# Reading an Interface: A Three-Helix Minibinder on a STAS/SEC14 Domain

## The surface and the starting design

A phenylalanine at the start of a helix, directly after a proline, offers an aromatic ring to any partner that approaches this target, the STAS/SEC14 domain-containing protein from Algimonas. Around it lie greasy loop residues and several acidic ones. The binder is a 63-residue minibinder of three helices. All structures and outcomes here are computed, not measured, so whether any design really binds is unknown.

Target sequence: MNDLNTANLTAKFEAPIVWLSVNGPVDREETIQTIEWFETLGESQDSYQLYLEIPKMHFPDLGSVRKTFLSLADIMRGLEACEKCAVVTDSPFLRSTAKIEGTAMPQMEVDSFGIVDLARAEDWLEAA

Starting binder sequence: SPEEIARNTIIVKTIFKYAANNPELEGKELMDKAIAYAAKKLGISEEEVERAYESMKELEENQ

Modelled complex:
């Protein structure tokens, strides 16, 4: 599985873990590339775990929305083979979202960790 | 407060979901419609929706 490298997003698969990093606002083309990358992965893998690092989240001003909000939710909806997702972030919105989504996702375990706790996130993903 | 953050997260998530589902919309039209949609769906005022968004935005920016 080839690595995905865009301006603001990288993904690599080192079985059984996808290492996904978002380091800036992801545009529509990057979102499509990421969705297609995960579709290709899902064709070859029956299950995998996701390490998702997003240090910050961009909130646009209400009067000046310039791009679609990043479709991480759209990406996550397509991850049917993902068993566990560790969200590594200091964003209060993403931490709260992960808690809410974890309750609503019957087939995926979701938890979040602060940036300083990335080693705990890795341990959690490896636990059976 | 954790309860306020959770409430505001639901409101903001509803705004973002509307925007994602309406990619042909942008700018003021998008945000006006997203606010109205969230207010109606959640049974709160548009002013409350706006306050929730600004509160979460300020919290994010102060990290």
């Amino acid at each position: 599985m080839n690595d995905l490298n865009t301006a603001n997003l990288t993904a690599k698969f080192e079985a059984p873990i996808v290492w996904l990093s978002v380091n800036g606002p992801v545009d529509r083309e990057e979102t499509i590339q990421t969705i297609e990358w995960f579709e290709t992965l899902g064709e070859s893998q029956d299950s995998y775990q996701l390490y998702l690092e997003i240090p910050k989240m961009h909130f646009p001003d209400l009067g000046s929305v310039r791009k679609t909000f990043l479709s991480l939710a759209d990406i996550m909806r397509g991850l049917e083979a993902c068993e566990k997702c560790a969200v590594v972030t200091d964003s209060p919105f993403l931490r709260s979202t992960a808690k809410i989504e974890g309750t609503a996702m019957p087939q995926m375990e979701v938890d979040s960790f602060g940036i300083v706790d990335l080693a705990r996130a890795e341990d959690w993903l490896e636990a059976a | 407060s954790p309860e306020e953050i959770a409430r505001n997260t639901i409101i903001v998530k509803t705004i973002f979901k509307y925007a994602a589902n309406n990619p042909e919309l942008e700018g003021k039209e998008l945000m006006d419609k997203a606010i109205a949609y969230a207010a109606k769906k959640l049974g709160i005022s548009e002013e409350e929706v706006e306050r929730a968004y600004e509160s979460m935005k300020e919290l994010e920016e102060n990290q």

The distinctive phenylalanine is target Phe93. In the starting model, binder Thr9, Val12 and Phe16 on helix 1, and Met56 and Glu60 on helix 3, all pack against it. Target loop residues Phe59 to Leu62 face binder Tyr53 and Lys57, while target Glu101 pairs with binder Lys13. Below, each mutant is compared with the parent, the best design so far.

## Helix 3 at the Leu62 loop, and the ends of helix 1

Following alanine 19 to valine and tyrosine 53 to arginine, binding to the target is predicted to be reduced. In the parent, Tyr53 on helix 3 packs on target Phe59 and Leu62, and its side chain hydrogen-bonds to the backbone of Pro60. Arg53 holds no steady contact. On helix 1, Val19 gains packing and a backbone hydrogen bond with target Arg66, but the whole pose shifts. A likely reason is that a charged side chain is a poor substitute for an aromatic ring on this greasy patch, though the two mutations are not separated. The parent is kept.

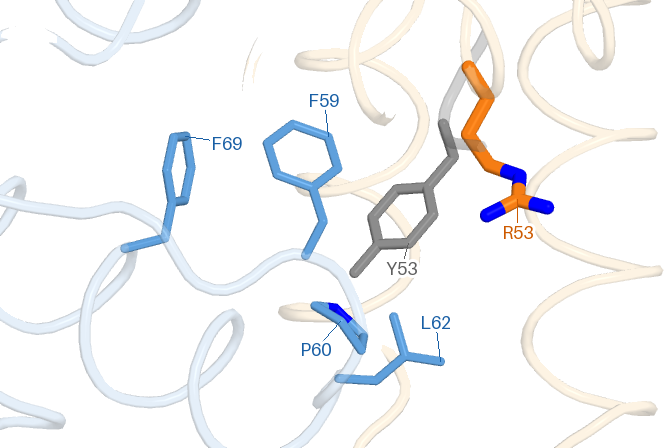
Tyrosine 53 to arginine near target Phe59, Pro60, Leu62 and Phe69, with the old side chain gray, the new one orange and the target blue. In every panel, a dashed line is a polar contact in that particular model; the text goes by what most predictions agree on, which may be fewer bonds.

The mutant with isoleucine 5 to tryptophan and alanine 20 to lysine shows much poorer predicted binding. Both sites are on helix 1, and in the parent both are marginal: Ile5 brushes target Ser96 and Ala20 brushes target Asp74. The model settles on no reliable placement for the mutant, so its contacts cannot explain the result. Two large side chains arriving together may simply not fit. The parent stays.

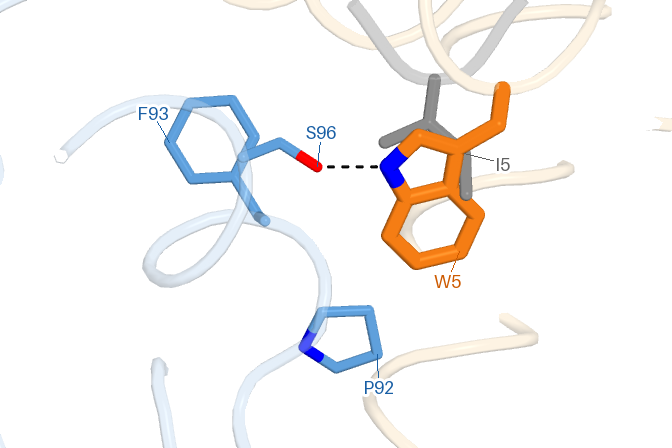
Isoleucine 5 to tryptophan, shown with target Pro92, Phe93 and Ser96.

For glutamate 50 to leucine with tyrosine 53 to isoleucine, the predicted affinity is compromised. Both residues are on helix 3. Glu50 packs on target Leu62 in the parent, but Leu50 finds no steady partner. Ile53 only grazes Phe59, and, having no hydroxyl, it probably cannot replace the hydrogen bond to the Pro60 backbone. The pose shifts again, and binder Lys57 loses its salt bridge with target Asp61. The parent is unchanged.

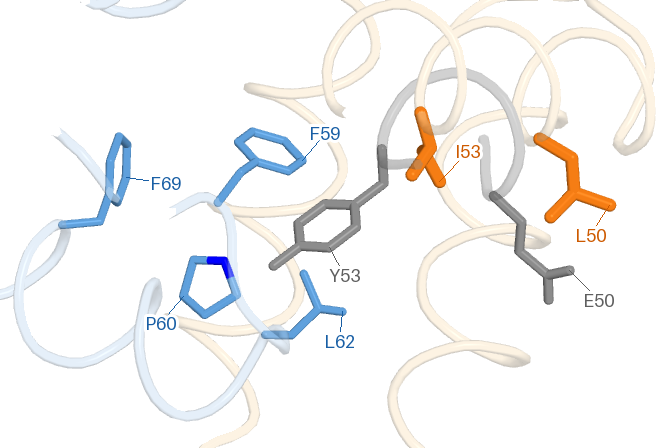
Tyrosine 53 to isoleucine and glutamate 50 to leucine, beside target Phe59, Pro60, Leu62 and Phe69.

## The helix 1 face toward Phe93

When valine 12 to isoleucine and lysine 13 to leucine are introduced into the parent, predicted binding to the target is improved. Ile12 keeps the packing of Val12 on target Phe59 and Phe93. Lys13 gives up its salt bridge with target Glu101, and Leu13 packs instead on Phe69, Phe93 and Thr97. Binder Lys17 now forms the salt bridge with Glu101. A greasy side chain plausibly suits the aromatic surface better, while the charge pairing survives from a neighboring position. Both mutations carry forward into the new parent.

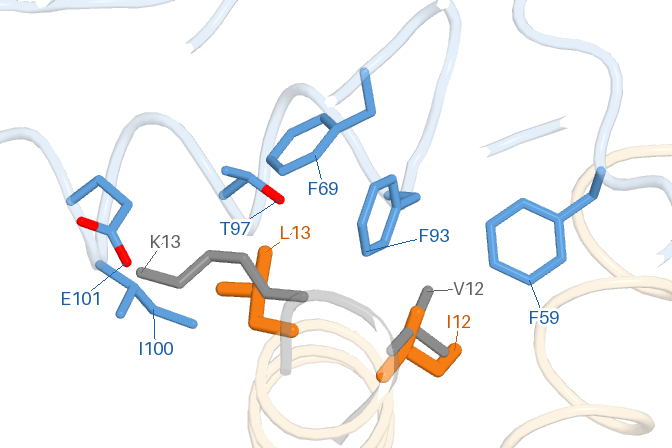
Lysine 13 to leucine and valine 12 to isoleucine, among target Phe59, Phe69, Phe93, Thr97, Ile100 and Glu101.

Following alanine 6 to serine, alanine 34 to glutamate, lysine 57 to glutamate and glutamate 60 to aspartate, binding is predicted to be greatly reduced. Ser6 makes the same faint contacts as Ala6, and Glu34 on helix 2 gains a salt bridge with target Arg66. On helix 3, however, Glu57 loses the packing of Lys57 on target Phe59. Asp60 only brushes Met57 and Ser91, without the hydrogen bonds that Glu60 makes to Ser91 and to the Phe93 backbone. One plausible factor is repulsion between Glu57 and nearby target Asp61, but four mutations arrive together and none can be singled out. The parent stays.

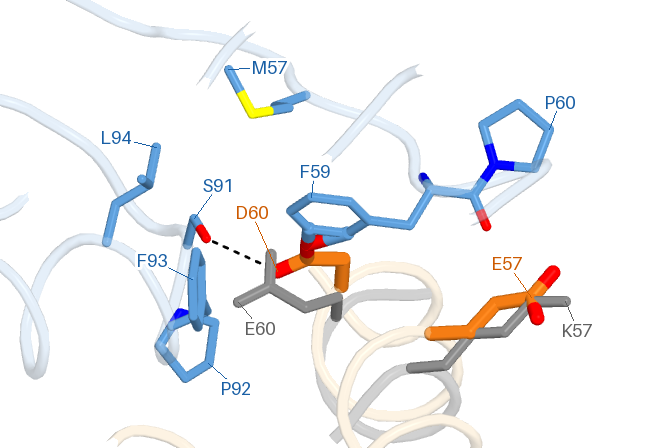
Glutamate 60 to aspartate and lysine 57 to glutamate, near target Met57, Phe59, Pro60, Ser91, Pro92, Phe93 and Leu94.

The mutant with isoleucine 12 to phenylalanine and isoleucine 15 to leucine shows poorer predicted binding. This happens despite wider contact: Phe12 adds target Leu62 and Val65 to Phe59 and Phe93, and Leu15 packs on Leu62, where Ile15 had no steady partner. Elsewhere, Lys17 loses its salt bridge with Glu101, Met56 leaves Phe59, and the hydrogen bond of Tyr53 moves from the Pro60 backbone to that of Leu62. The bulkier ring at position 12 may push its neighbors out of place. The parent is kept.

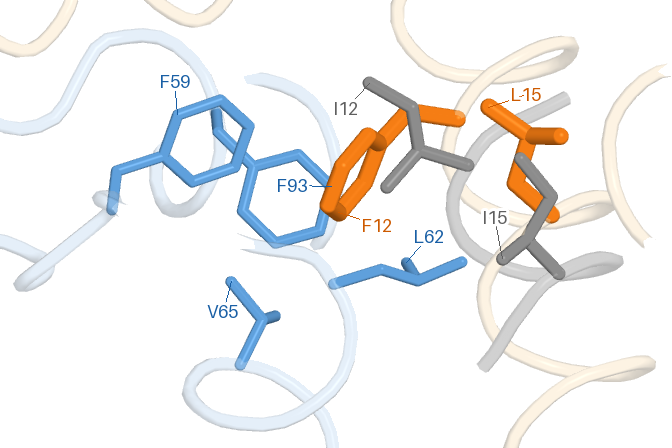
Isoleucine 12 to phenylalanine and isoleucine 15 to leucine, facing target Phe59, Leu62, Val65 and Phe93.

For alanine 6 to lysine, isoleucine 12 to serine, methionine 31 to glutamine and isoleucine 35 to valine, the predicted affinity is improved. Lys6 is as peripheral as Ala6. Ser12, though small and polar, still packs on target Phe59 and Phe93. On helix 2, Gln31 and Val35 both settle on Leu62, which Met31 barely reached and Ile35 did not hold. Phe16 gains Met57, Phe59 and Pro60, perhaps because the smaller Ser12 leaves it room. The gain belongs to the set, and all four mutations enter the new parent.

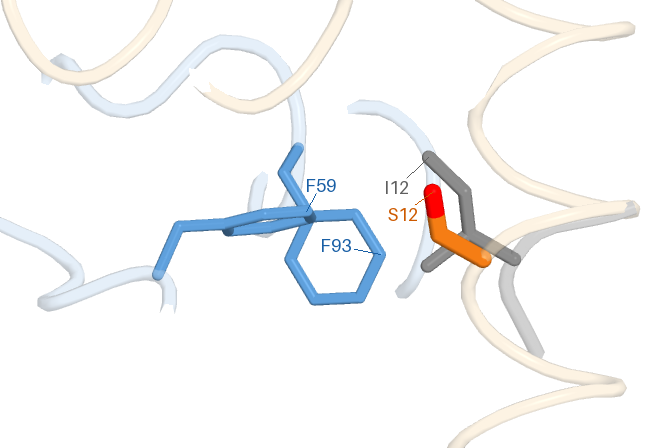
Isoleucine 12 to serine, beside target Phe59 and Phe93.

## Leu62, the loops and the Ser91 site

When valine 35 to proline and glutamate 54 to tyrosine are introduced into the parent, predicted binding to the target is left about the same. Pro35 on helix 2 only skims Leu62, where Val35 packs. On helix 3, Glu54 barely meets Leu62, whereas Tyr54 packs on Asp61 and Leu62 and hydrogen-bonds to the Leu62 backbone. Lys57 trades its salt bridge with Asp61 for a hydrogen bond to the Phe59 backbone, and Phe16 loses Leu70. The gains and losses may roughly cancel. The parent remains.

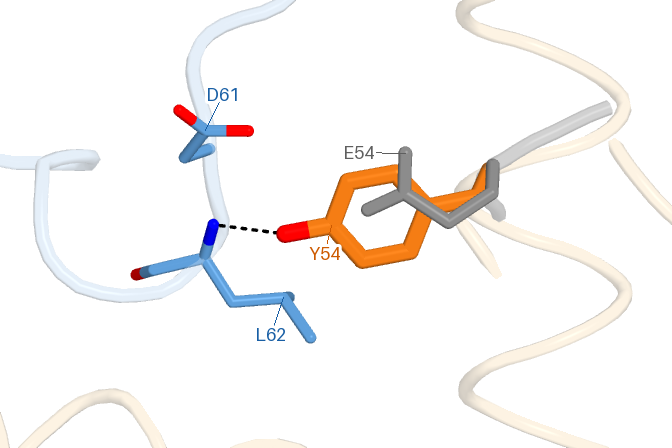
Glutamate 54 to tyrosine, with target Asp61 and Leu62.

Following leucine 25 to glutamine, glycine 27 to phenylalanine, glutamine 31 to histidine and glutamate 60 to tryptophan, binding is predicted to be greatly reduced. In the binder's first loop, the backbone of Gln25 gains a hydrogen bond to target Arg66, and Phe27 packs on Asp61 and Gly63 but loses the backbone pairing of Gly27 with Gly63. His31 barely meets Leu62. Trp60 still packs on Phe59 and Phe93 but loses Ser91 and both of Glu60's hydrogen bonds, probably because it has no carboxylate. Ser12 also leaves Phe59 and Phe93. With four changes at once, the blame stays shared, and the parent stands.

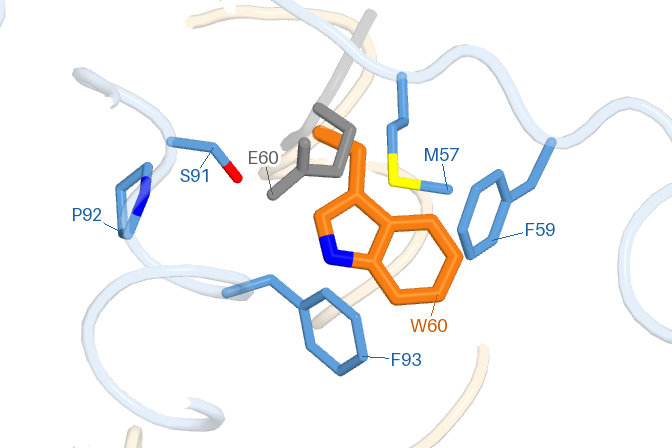
Glutamate 60 to tryptophan, near target Met57, Phe59, Ser91, Pro92 and Phe93.

The mutant with leucine 13 to tyrosine, glutamate 26 to glycine, lysine 57 to serine and glutamate 61 to lysine shows much poorer predicted binding. Tyr13 touches more of the target than Leu13 does, adding Phe69 and Glu101 to Phe93 and Thr97. Gly26 is as marginal as Glu26, and position 61 contacts nothing steadily either way. Ser57 keeps Phe59 but loses Pro60, Asp61 and the salt bridge, as expected of a short, uncharged side chain. Lys17 also loses its salt bridge with Glu101. The parent is unchanged.

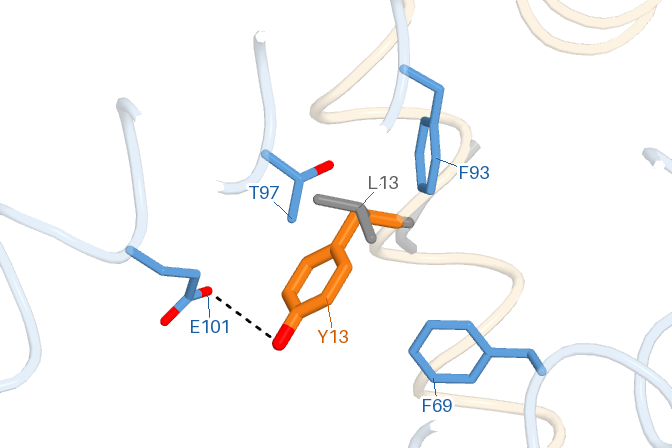
Leucine 13 to tyrosine, among target Phe69, Phe93, Thr97 and Glu101.

## From the Asp74 corner to the Lys57 bridge

For alanine 20 to histidine and glutamate 60 to aspartate, the predicted affinity is improved. Ala20, on helix 1, barely touches target Leu70. His20 packs on it and hydrogen-bonds to Asp74, a sensible match of a polar ring with an acidic residue. Asp60 preserves both of Glu60's hydrogen bonds, to Ser91 and to the Phe93 backbone, and exchanges packing on Phe93 for packing on Met57. The two mutations are not separated, and both join the new parent.

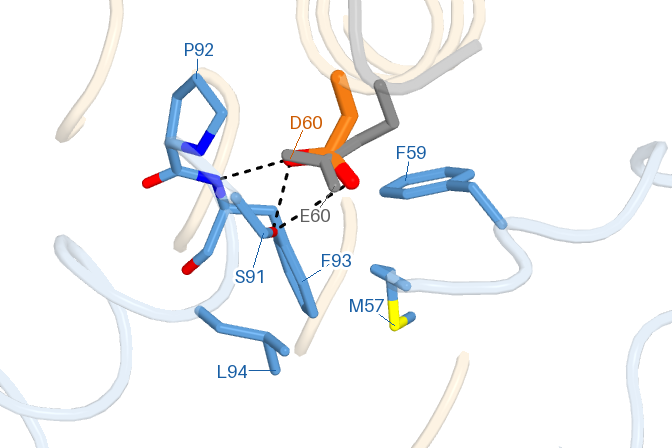
Glutamate 60 to aspartate, with target Met57, Phe59, Ser91, Pro92, Phe93 and Leu94.

When phenylalanine 16 to leucine, alanine 19 to leucine, tyrosine 53 to asparagine and lysine 57 to tyrosine are introduced into the parent, predicted binding to the target is greatly weakened. Phe16 sits centrally on helix 1, against target Met57, Phe59, Pro60, Val65, Leu70 and Phe93; Leu16 keeps none of these and packs only on Phe69. Leu19 gains Leu62, Val65 and Arg66. Asn53 barely meets Leu62, and Tyr57 loses the salt bridge with Asp61. The pose shifts, perhaps because the smaller Leu16 cannot fill the space of the aromatic ring. The parent stays.

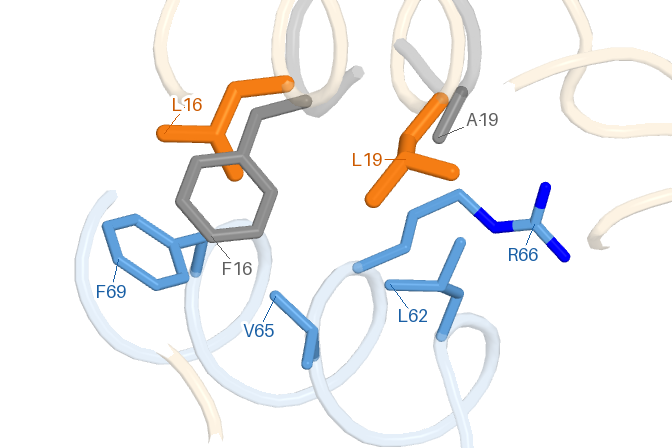
Phenylalanine 16 to leucine and alanine 19 to leucine, near target Leu62, Val65, Arg66 and Phe69.

Following alanine 19 to leucine and lysine 57 to tyrosine, binding is predicted to be greatly reduced. This pair also appears in the previous mutant, so a large loss does not require the changes at 16 and 53. Leu19 again packs on Leu62 and Arg66 and gains a backbone hydrogen bond to Arg66. Tyr57 packs on Val65 and Phe93 but gives up Phe59, Pro60 and Asp61; without a positive charge, it cannot renew the salt bridge. The pose shifts, and the parent is kept.

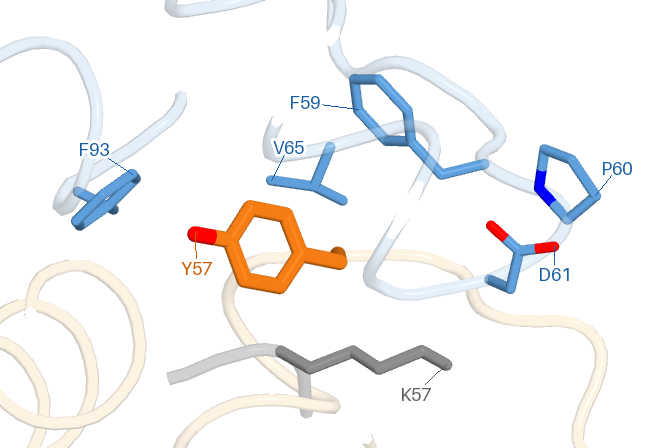
Lysine 57 to tyrosine, beside target Phe59, Pro60, Asp61, Val65 and Phe93.

The mutant with serine 12 to threonine, histidine 20 to tyrosine, tyrosine 53 to leucine and glutamine 63 to asparagine shows much poorer predicted binding. Thr12 still packs on Phe93, and Asn63 on Pro92, as their predecessors do. Tyr20 packs on Phe69 and Leu70, but its hydrogen bond goes to Arg77 instead of Asp74. Leu53 has no steady contact, and its lack of a hydroxyl rules out Tyr53's hydrogen bond, a likely part of the loss. The parent remains.

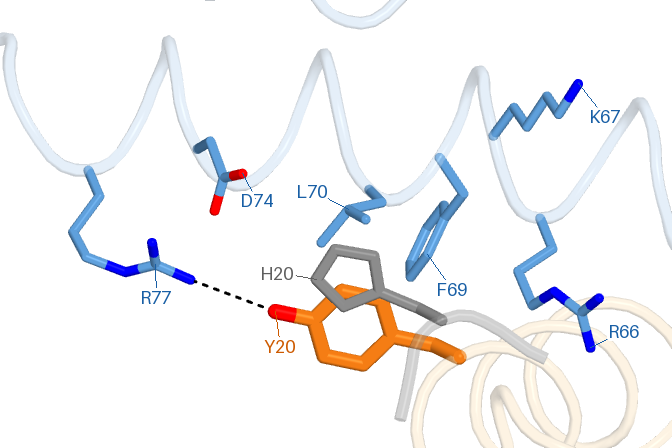
Histidine 20 to tyrosine, among target Arg66, Lys67, Phe69, Leu70, Asp74 and Arg77.

## Met56, Phe16 and the charged edge

For leucine 30 to methionine and methionine 56 to proline, the predicted affinity is severely compromised. Leu30 on helix 2 packs on target Val65, and Met56 on helix 3 packs on Phe59, Pro92 and Phe93. The mutant has no dependable modeled placement, so new contacts cannot be read. Proline commonly disrupts helices, which may be the cause here. The parent stays.

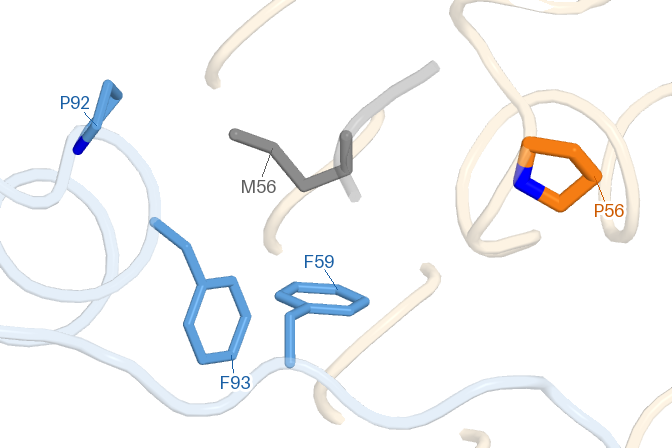
Methionine 56 to proline, shown with target Phe59, Pro92 and Phe93.

When phenylalanine 16 to arginine and methionine 56 to glutamine are introduced into the parent, predicted binding to the target is weakened. Arg16 keeps only Phe93 of the six residues that Phe16 packs on. Gln56 retains Phe59 and Phe93 but loses Pro92, and His20 loses its hydrogen bond to Asp74. A charged side chain probably pays a price in so greasy a pocket. The parent is unchanged.

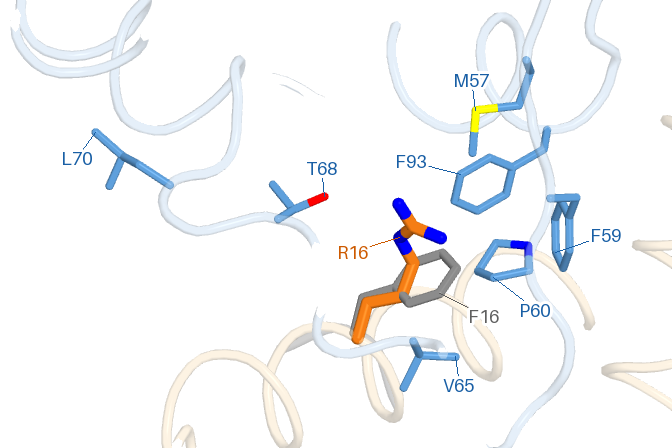
Phenylalanine 16 to arginine, near target Met57, Phe59, Pro60, Val65, Thr68, Leu70 and Phe93.

Following phenylalanine 16 to tyrosine and tyrosine 53 to phenylalanine, binding is predicted to be greatly reduced. Tyr16 keeps much of the packing and hydrogen-bonds to the Pro60 backbone, but loses Met57 and Leu70. Phe53 still packs on Phe59 and Leu62 without the hydrogen bond of Tyr53. In effect, the hydroxyl has moved from one helix to the other. The contacts change too modestly to explain so large a drop. The parent stands.

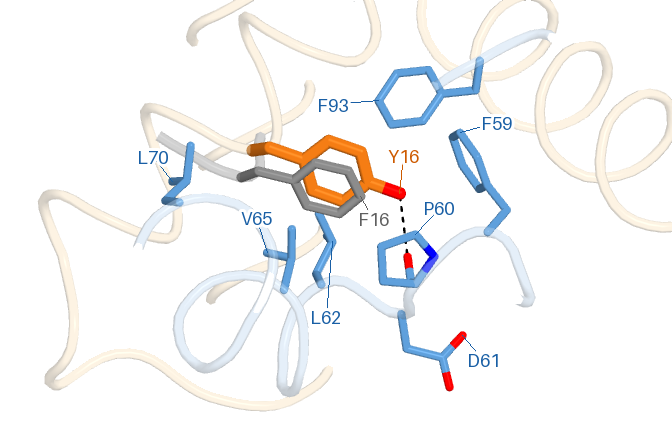
Phenylalanine 16 to tyrosine, with target Phe59, Pro60, Asp61, Leu62, Val65, Leu70 and Phe93.

The mutant with lysine 17 to glutamate and histidine 20 to phenylalanine shows poorer predicted binding. Lys17 packs on Leu70 and bridges to Glu101; Glu17 does neither, and its negative charge probably repels that acidic partner. Phe20 still packs on Leu70 but loses the hydrogen bond to Asp74. The parent is kept.

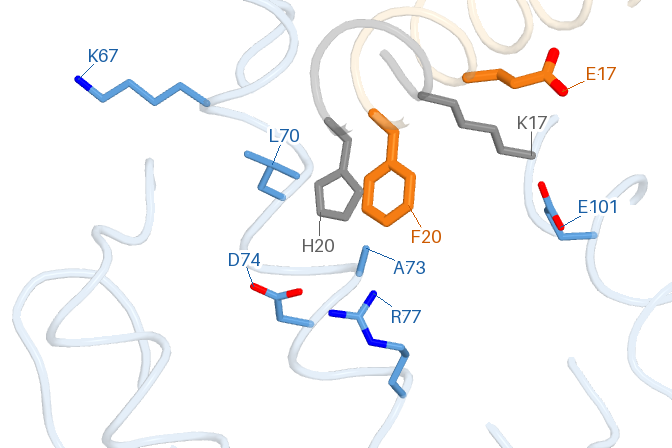
Histidine 20 to phenylalanine and lysine 17 to glutamate, beside target Lys67, Leu70, Ala73, Asp74, Arg77 and Glu101.

## The complete interface

The best design is therefore the parent that carries Lys6, Ser12, Leu13, His20, Gln31, Val35 and Asp60. It is predicted to bind far better than the starting design, and its modeled interface is a confident one.

Final binder sequence: SPEEIKRNTIISLTIFKYAHNNPELEGKELQDKAVAYAAKKLGISEEEVERAYESMKELDENQ

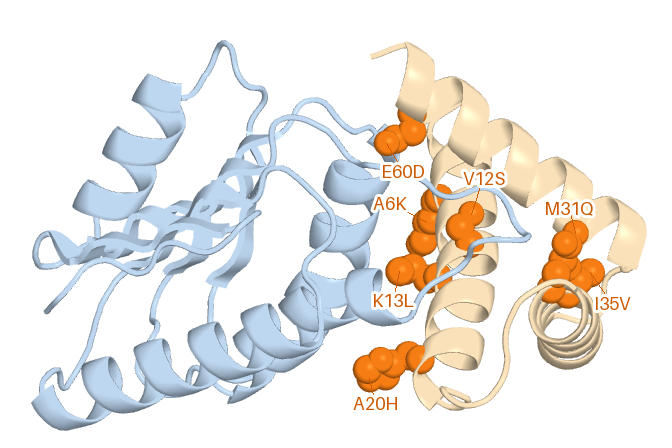
The whole final complex, with the target pale blue, the binder pale orange and the side chains that differ from the start as orange spheres.

## What this target wants from a binder

The predictions favor a greasy center with polar contacts around it. At position 16, they favor phenylalanine, which reaches from Met57 to Phe93 on the target; leucine, arginine and tyrosine all accompany losses. At 53, they favor tyrosine, which combines packing with a hydrogen bond to the Pro60 backbone; all five replacements tried fare worse, though always alongside other mutations. Leucine suits 13, and methionine at 56 serves Phe59, Pro92 and Phe93.

Around this center, charge should answer charge. Lysine is favored at 57 for target Asp61 and at 17 for Glu101, and histidine at 20 for Asp74. Position 60 wants a carboxylate that can reach Ser91 and the Phe93 backbone. Aspartate there appears in both a poorer and a better mutant, so its surroundings matter.

Small residues are the safer choice at 12 and 19: serine is accepted at 12, while phenylalanine there, and valine or leucine at 19, appear only in poorer mutants. Glutamine at 31 and valine at 35 suit Leu62, but their separate value is unknown. Thr9, which packs on Phe93 and hydrogen-bonds to Ser96, is never varied, so its importance is inferred from contacts alone.

The predictions advise against proline within helix 3, negative charge facing Asp61 or Glu101, and added bulk valued only for the extra contacts it makes. Because nearly every lesson comes from mutations made together, each is best treated as a hypothesis to test one change at a time.